The surface that this nanobody covers on its target, a DUF2442 domain-containing protein from Prolixibacteraceae, centres on a loop of acidic and hydrophobic residues and extends onto the neighbouring helices. Every structure and binding effect described here is computed, not measured.

The target sequence: MKIVEEPIVDYQIKIAVTGTVILDNYKLQITFNDETKTIVDFESFLKNSQHPAIKKYLDKTNFRNFEIVDGNINWNDYDMIFPVEDLKKGQIS

The starting nanobody: EVQLVESGGGLVQAGESLRLSCAASGSTVNFYGAGWYRQPPGKQREGVAAIFDGISPYYAESVKGRFAISKANAKNTVYLQMNSLRPEDTAVYYCKVIHEDVRYWGQGTQVTVSS

Residues are numbered sequentially along each chain, not by an antibody scheme. Each trial alters the working design, the best one so far, and is compared with it.

## Trial 1: position 55

In the binder's CDR2, Ile55 rests against the target's Phe45 and Phe82. What happens with tyrosine in its place?

The modelled interaction gets weaker. The tyrosine keeps both partners, reaches target Pro83, Ile92 and Ser93, and hydrogen-bonds to target Asp86. However, binder Ser56 loses its contacts with Pro83 and Asp86, and binder Asp53 loses its hydrogen bond to target His51. The larger ring probably gains ground at its neighbours' expense.

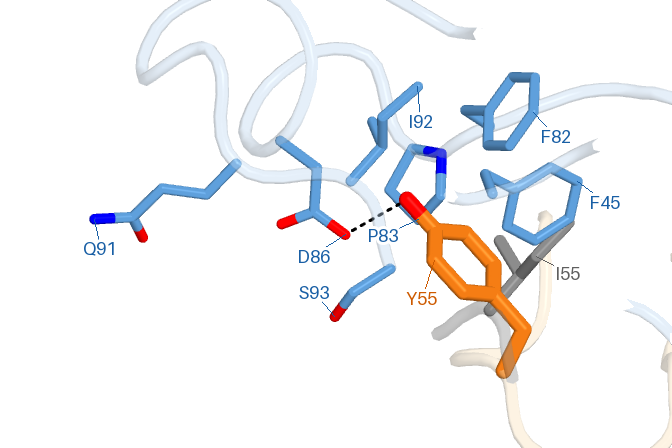
Tyrosine in place of binder Ile55 near target Phe45, Phe82 and Asp86, with the old side chain gray, the new one orange and target residues blue. Dashes in these pictures mark polar contacts in a single prediction; the text follows the consensus of the predictions, so the two can differ.

## Trial 2: position 52

Binder Phe52, also in CDR2, lies against target Asp79 and Ile81. How does asparagine fare in its place?

Predicted binding is about the same, so Phe52 stays. Asparagine gives up the packing but hydrogen-bonds to the backbone of Asp79, which may be an even trade.

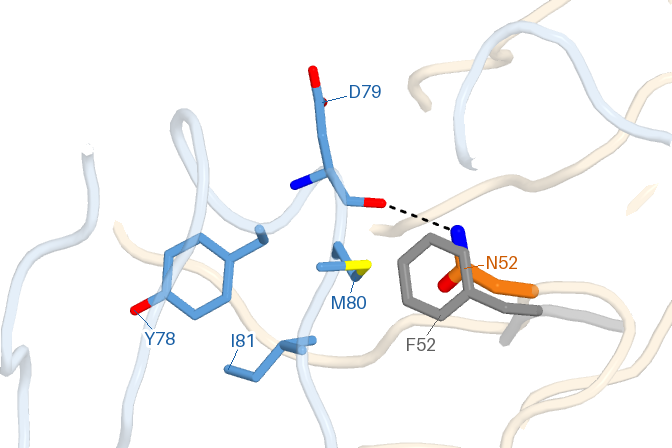
Asparagine in place of binder Phe52, with target Asp79 and Ile81.

## Trial 3: position 58

The CDR2 residue Tyr58 packs against the target's Tyr78 and Ile81. What does alanine in its place do?

The variant badly underperforms in silico, and no reliable bound arrangement emerges. A methyl group presumably cannot cover the hydrophobic surface that the ring covers.

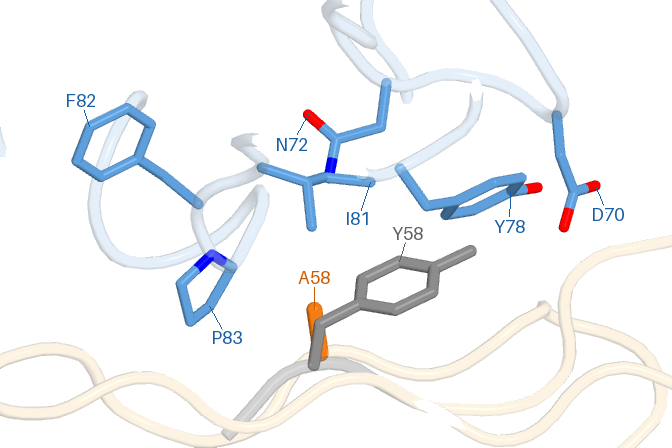
Alanine in place of binder Tyr58, with target Tyr78 and Ile81.

## Trial 4: positions 52 and 98

Binder Phe52 touches target Asp79 and Ile81, and Ile98 in CDR3 also touches Asp79. What follows from glycine in place of Phe52 and leucine in place of Ile98?

Together they weaken the modelled interaction. Leucine contacts target Ala53 as well as Asp79, while glycine makes no consistent contact. Emptying position 52 is a plausible cost, though this trial cannot separate the substitutions.

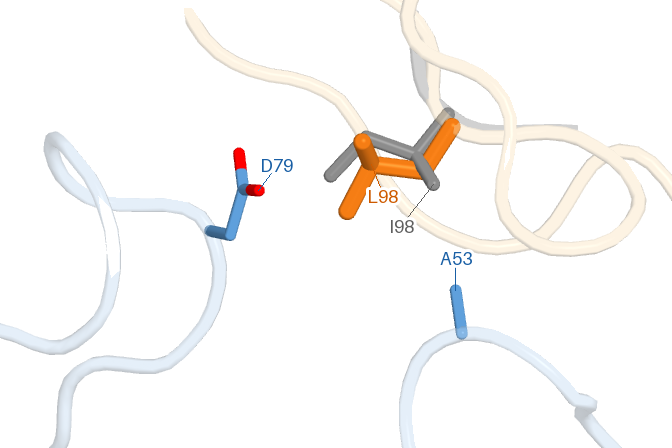
Leucine in place of binder Ile98, with target Ala53 and Asp79.

## Trial 5: position 32

From CDR1, Tyr32 meets the target's His51, Ala53 and Ile54. Does tryptophan in its place change anything?

The prediction hardly moves, and Tyr32 is kept. Tryptophan touches the same residues, suggesting that either aromatic side chain covers this patch adequately.

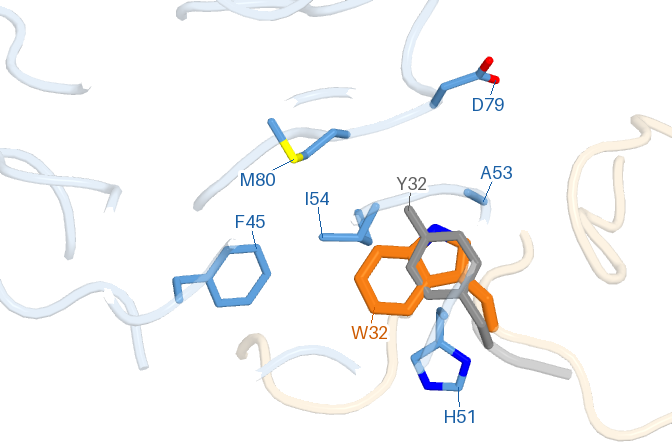
Tryptophan in place of binder Tyr32, with target His51, Ala53 and Ile54.

## Trial 6: position 58

What about leucine in place of binder Tyr58, against target Tyr78 and Ile81?

The modelled interaction gets much weaker, and the binder cannot be placed with confidence. Hydrophobicity alone seems insufficient, perhaps because a branched side chain lacks the ring's reach and flat face.

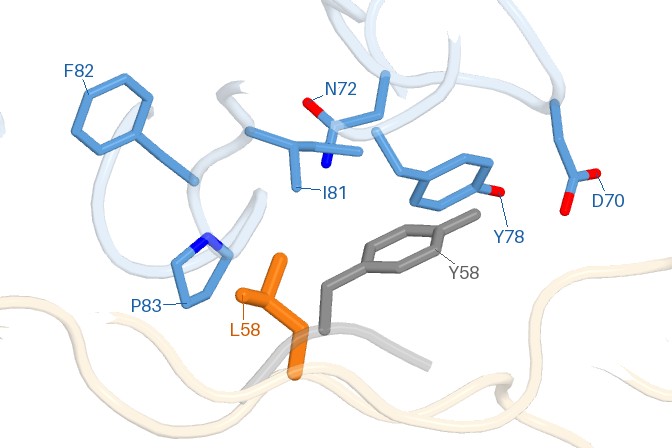
Leucine in place of binder Tyr58, with target Tyr78 and Ile81.

## Trial 7: positions 98 and 101

In CDR3, Ile98 touches target Asp79, while Asp101 lies against target Pro52 and Lys56 and forms a salt bridge with that lysine. How do asparagine in place of Ile98 and phenylalanine in place of Asp101 fare?

The pair underperforms by a wide margin in silico, leaving no dependable complex to inspect. A hydrophobic side chain and a paired charge are removed together, and either loss could be responsible.

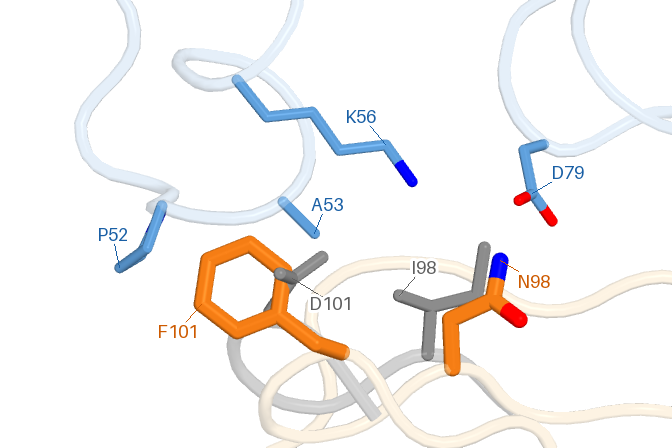
Asparagine in place of binder Ile98 and phenylalanine in place of Asp101, with target Pro52, Lys56 and Asp79.

## Trial 8: position 100

Glu100 in CDR3 only grazes the target's Pro52. What is the effect of tryptophan in its place?

Predicted binding weakens. Tryptophan does settle against Pro52, but binder Asp101 loses its salt bridge to target Lys56, and binder Asp53 loses contact with target His51. The bulky ring may shift the binder enough to cost more than it adds.

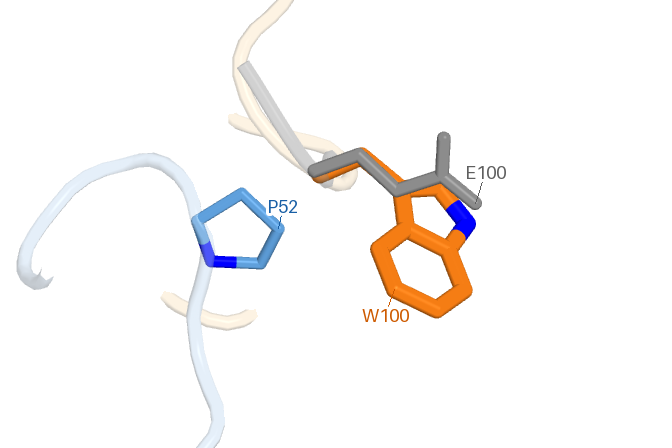
Tryptophan in place of binder Glu100, with target Pro52.

## Trial 9: positions 52 and 56

Binder Phe52 contacts target Asp79 and Ile81, while binder Ser56 touches target Pro83 and hydrogen-bonds to Asp86. What comes of tyrosine in place of Phe52 and aspartate in place of Ser56?

The modelled interaction gets stronger, and both substitutions enter the working design. Tyr52 still lies against Asp79, no longer against Ile81, and hydrogen-bonds to the backbone of target Tyr78. Asp56 touches Pro83 and Asp86, bringing like charges close together. The new hydrogen bond is the more obvious source of gain, but neither substitution is tested alone.

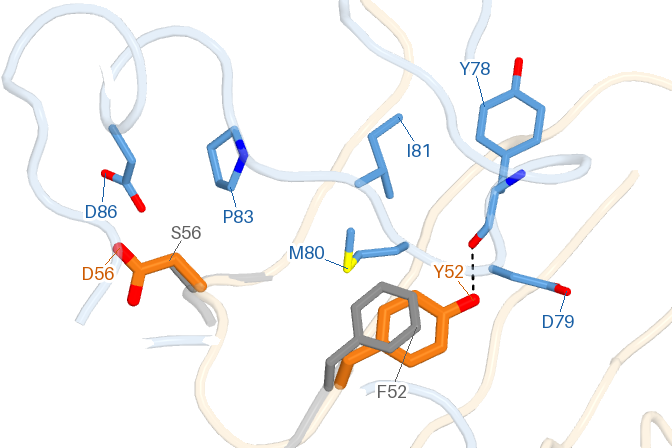
Tyrosine in place of binder Phe52 and aspartate in place of Ser56, with target Tyr78, Asp79, Pro83 and Asp86.

## Trial 10: position 54

Gly54 in CDR2 just brushes target Phe45 and Ser93. How does proline do in its place?

It underperforms in silico, despite packing against Phe45. Proline restricts the backbone and may disfavor a loop shape that glycine allows.

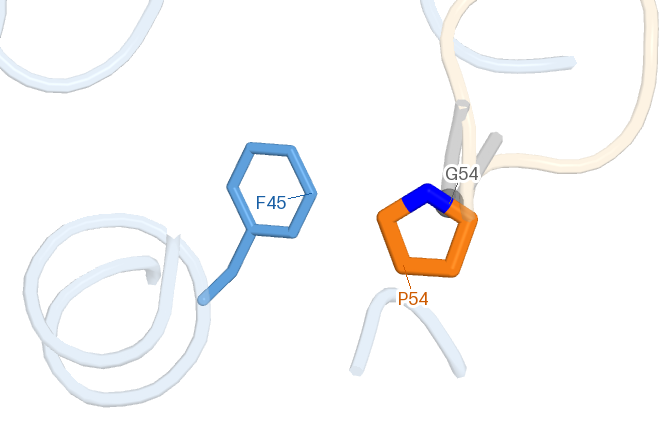
Proline in place of binder Gly54, with target Phe45.

## Trial 11: positions 56 and 58

Binder Asp56 sits against target Pro83 and Asp86, and binder Tyr58 against target Tyr78 and Ile81. What happens with leucine in place of Asp56 and asparagine in place of Tyr58?

Modelled binding falls sharply, and the binder's position becomes uncertain. Given the alanine and leucine trials at position 58, losing the ring could be enough to explain this. The effect of Leu56 remains unknown.

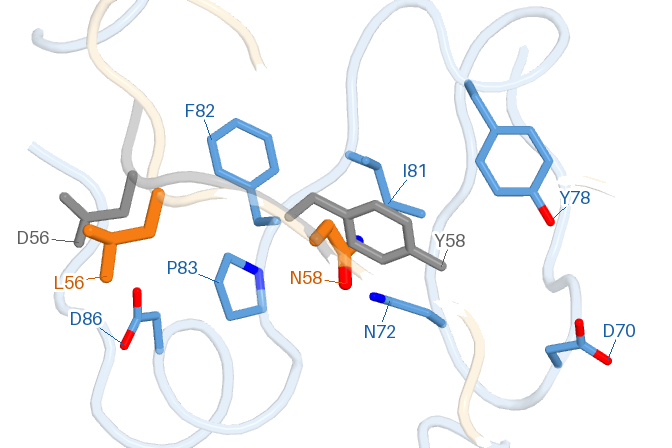
Leucine in place of binder Asp56 and asparagine in place of Tyr58, with target Tyr78, Ile81, Pro83 and Asp86.

## Trial 12: position 98

Binder Ile98 rests against target Asp79. What does leucine in its place do as a single substitution?

It outperforms the working design in silico and is carried forward. Leucine touches the same residue, so the contacts do not explain the gain, though its different branching may fit better. This points to glycine as the likelier liability in trial 4, although the surrounding design has since changed.

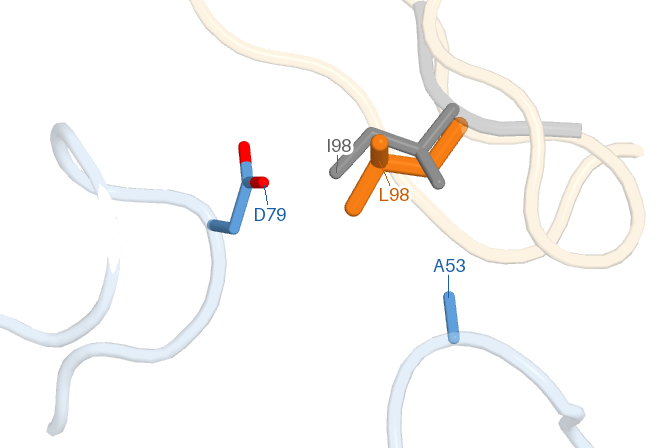
Leucine in place of binder Ile98, with target Ala53 and Asp79.

## Trial 13: position 103

Arg103 in CDR3 packs against target Asp79, forms a salt bridge with it and hydrogen-bonds to the backbone of target Asn76. How does lysine compare in its place?

The modelled interaction gets weaker. Lysine keeps all of these contacts, and binder Tyr52 even gains packing against target Tyr78, so the contacts give no explanation. Arginine's broad, flat charged group may hold the same partners in a better geometry.

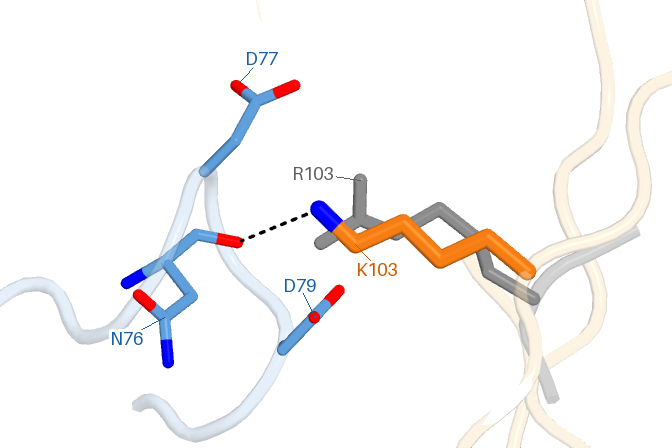
Lysine in place of binder Arg103, with target Asn76 and Asp79.

## Trial 14: position 58

Binder Tyr58 still packs against target Tyr78 and Ile81. What is the result of phenylalanine in its place?

The two perform about equally in silico, and tyrosine stays. Phenylalanine preserves both contacts, which suggests that the ring does the work and the hydroxyl adds little.

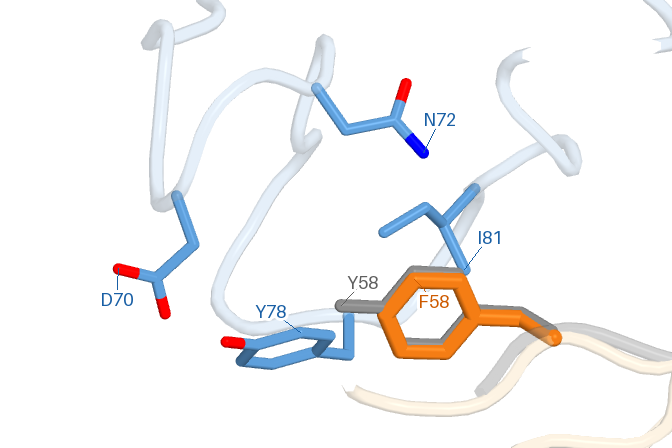
Phenylalanine in place of binder Tyr58, with target Tyr78 and Ile81.

## Trial 15: position 50

Ala50, at the start of CDR2, scarcely reaches target Ile81. What does methionine in its place do?

The modelled interaction strengthens, and Met50 joins the working design. It packs against target Tyr78 and Ile81, the patch that binder Tyr58 also covers. Its flexible, nonpolar side chain probably fills space that alanine leaves empty.

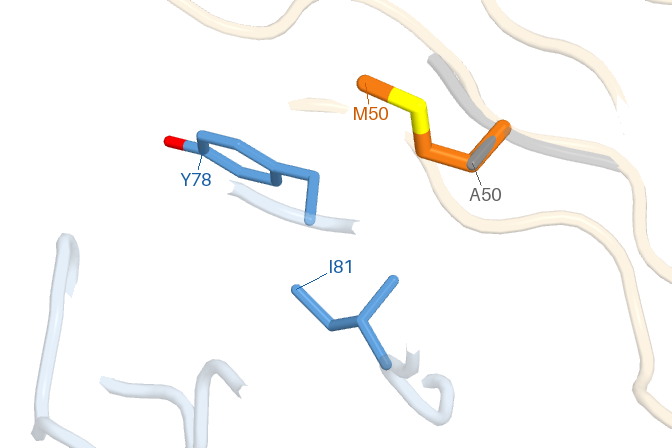
Methionine in place of binder Ala50, with target Tyr78 and Ile81.

## Trial 16: positions 98 and 103

Binder Leu98 and Arg103 both touch target Asp79, with the arginine also forming the salt bridge and bonding to the backbone of target Asn76. What follows from aspartate in place of Leu98 and tryptophan in place of Arg103?

Predicted binding is far weaker, with no trustworthy placement of the binder. The substitutions put a negative charge near Asp79 and remove a positive partner. Both are plausibly harmful, but their shares cannot be separated.

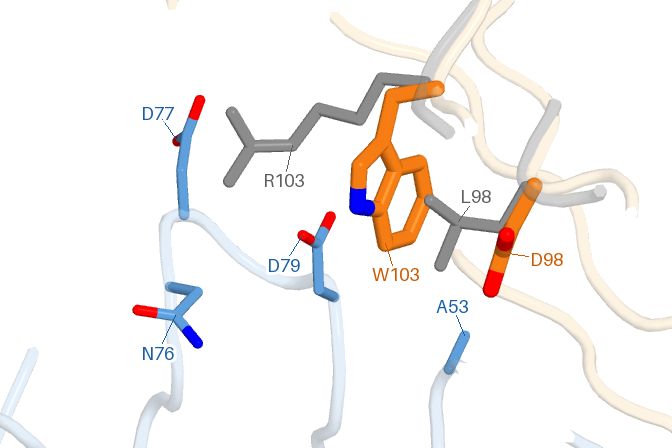
Aspartate in place of binder Leu98 and tryptophan in place of Arg103, laid onto the working design's pose, with target Asn76 and Asp79.

## Trial 17: position 58

How does methionine fare in place of binder Tyr58, which contacts target Tyr78 and Ile81?

It underperforms heavily in silico, and the modelled complex is unreliable. Methionine suits this patch from position 50, yet from position 58 the patch appears to need an aromatic ring.

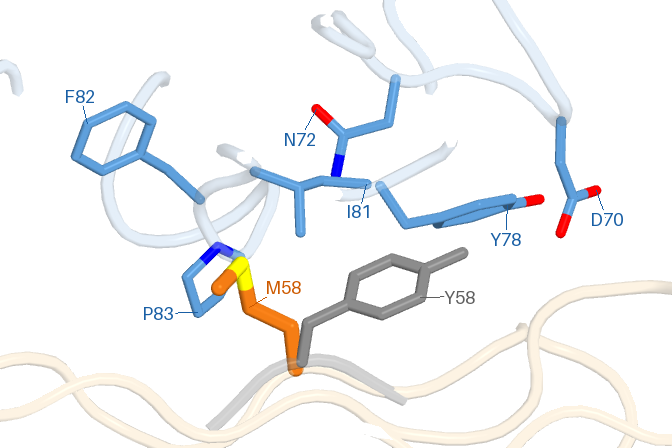
Methionine in place of binder Tyr58, laid onto the working design's pose, with target Tyr78 and Ile81.

## Trial 18: positions 32 and 53

Binder Tyr32 covers target His51, Ala53 and Ile54, and binder Asp53 hydrogen-bonds to His51. What happens with valine in place of Tyr32 and phenylalanine in place of Asp53?

The modelled interaction gets much weaker. Valine touches His51 and Ala53 but misses Ile54, while phenylalanine leans on His51 without the hydrogen bond. The reduced coverage, the missing bond or both may account for the drop.

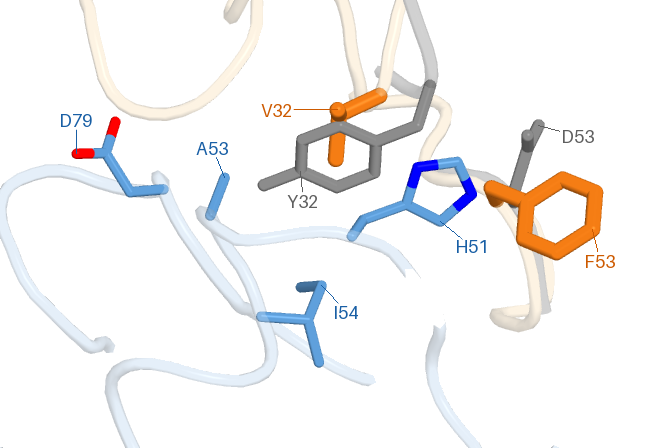
Valine in place of binder Tyr32 and phenylalanine in place of Asp53, with target His51, Ala53 and Ile54.

## Trial 19: position 101

Binder Asp101 now touches target Pro52 and Ala53 and keeps its salt bridge with Lys56. What does tyrosine in its place do?

Computed binding drops steeply, and no convincing bound arrangement is found. The lost charge pairing, the added bulk or both are likely causes. The phenylalanine at this position could therefore have contributed to the result of trial 7.

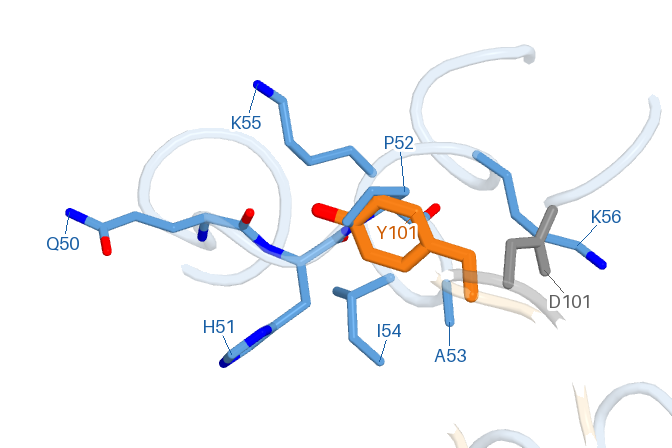
Tyrosine in place of binder Asp101, laid onto the working design's pose, with target Pro52, Ala53 and Lys56.

## The resulting design

The best design overall comes from trial 15: EVQLVESGGGLVQAGESLRLSCAASGSTVNFYGAGWYRQPPGKQREGVAMIYDGIDPYYAESVKGRFAISKANAKNTVYLQMNSLRPEDTAVYYCKVLHEDVRYWGQGTQVTVSS

It carries methionine in place of Ala50, tyrosine in place of Phe52, aspartate in place of Ser56 and leucine in place of Ile98. Its interface is modelled with confidence, and it far outperforms the starting nanobody in silico.

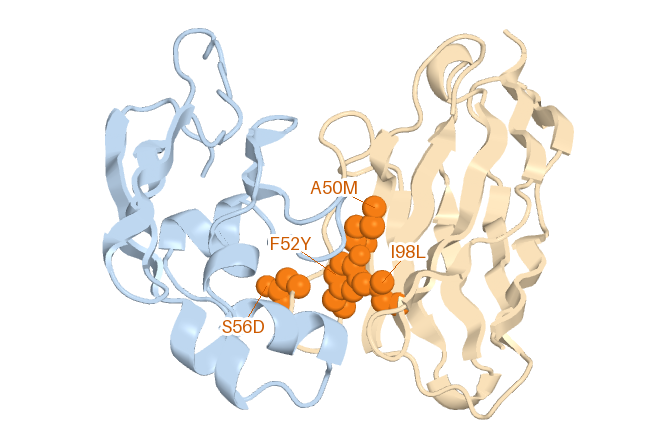
The whole final complex, with the target pale blue, the binder pale orange and the side chains that differ from the start as orange spheres.

## What the target wants from a binder

At the target's Tyr78 and Ile81, the predictions favor an aromatic ring at binder position 58, either tyrosine or phenylalanine, supported by methionine at 50. Around target Asp79, they favor leucine over isoleucine at binder position 98 and arginine over lysine at 103. Tyrosine at 52 adds a backbone hydrogen bond to this loop, though its predicted benefit is seen only together with aspartate at 56.

Along the target's stretch from His51 to Lys56, tyrosine or tryptophan serves at binder position 32, while binder Asp53 bonds to His51 and Asp101 pairs with Lys56. The framework also takes part, although no trial tests it: binder Tyr37 and Arg45 engage target Asp77, and binder Lys64 pairs with target Glu85.

The predictions argue against non-aromatic residues at binder position 58, an aromatic ring in place of Asp101, and proline at 54. They also disfavor tyrosine at 55 and tryptophan at 100, where the new contacts come with the loss of existing polar ones.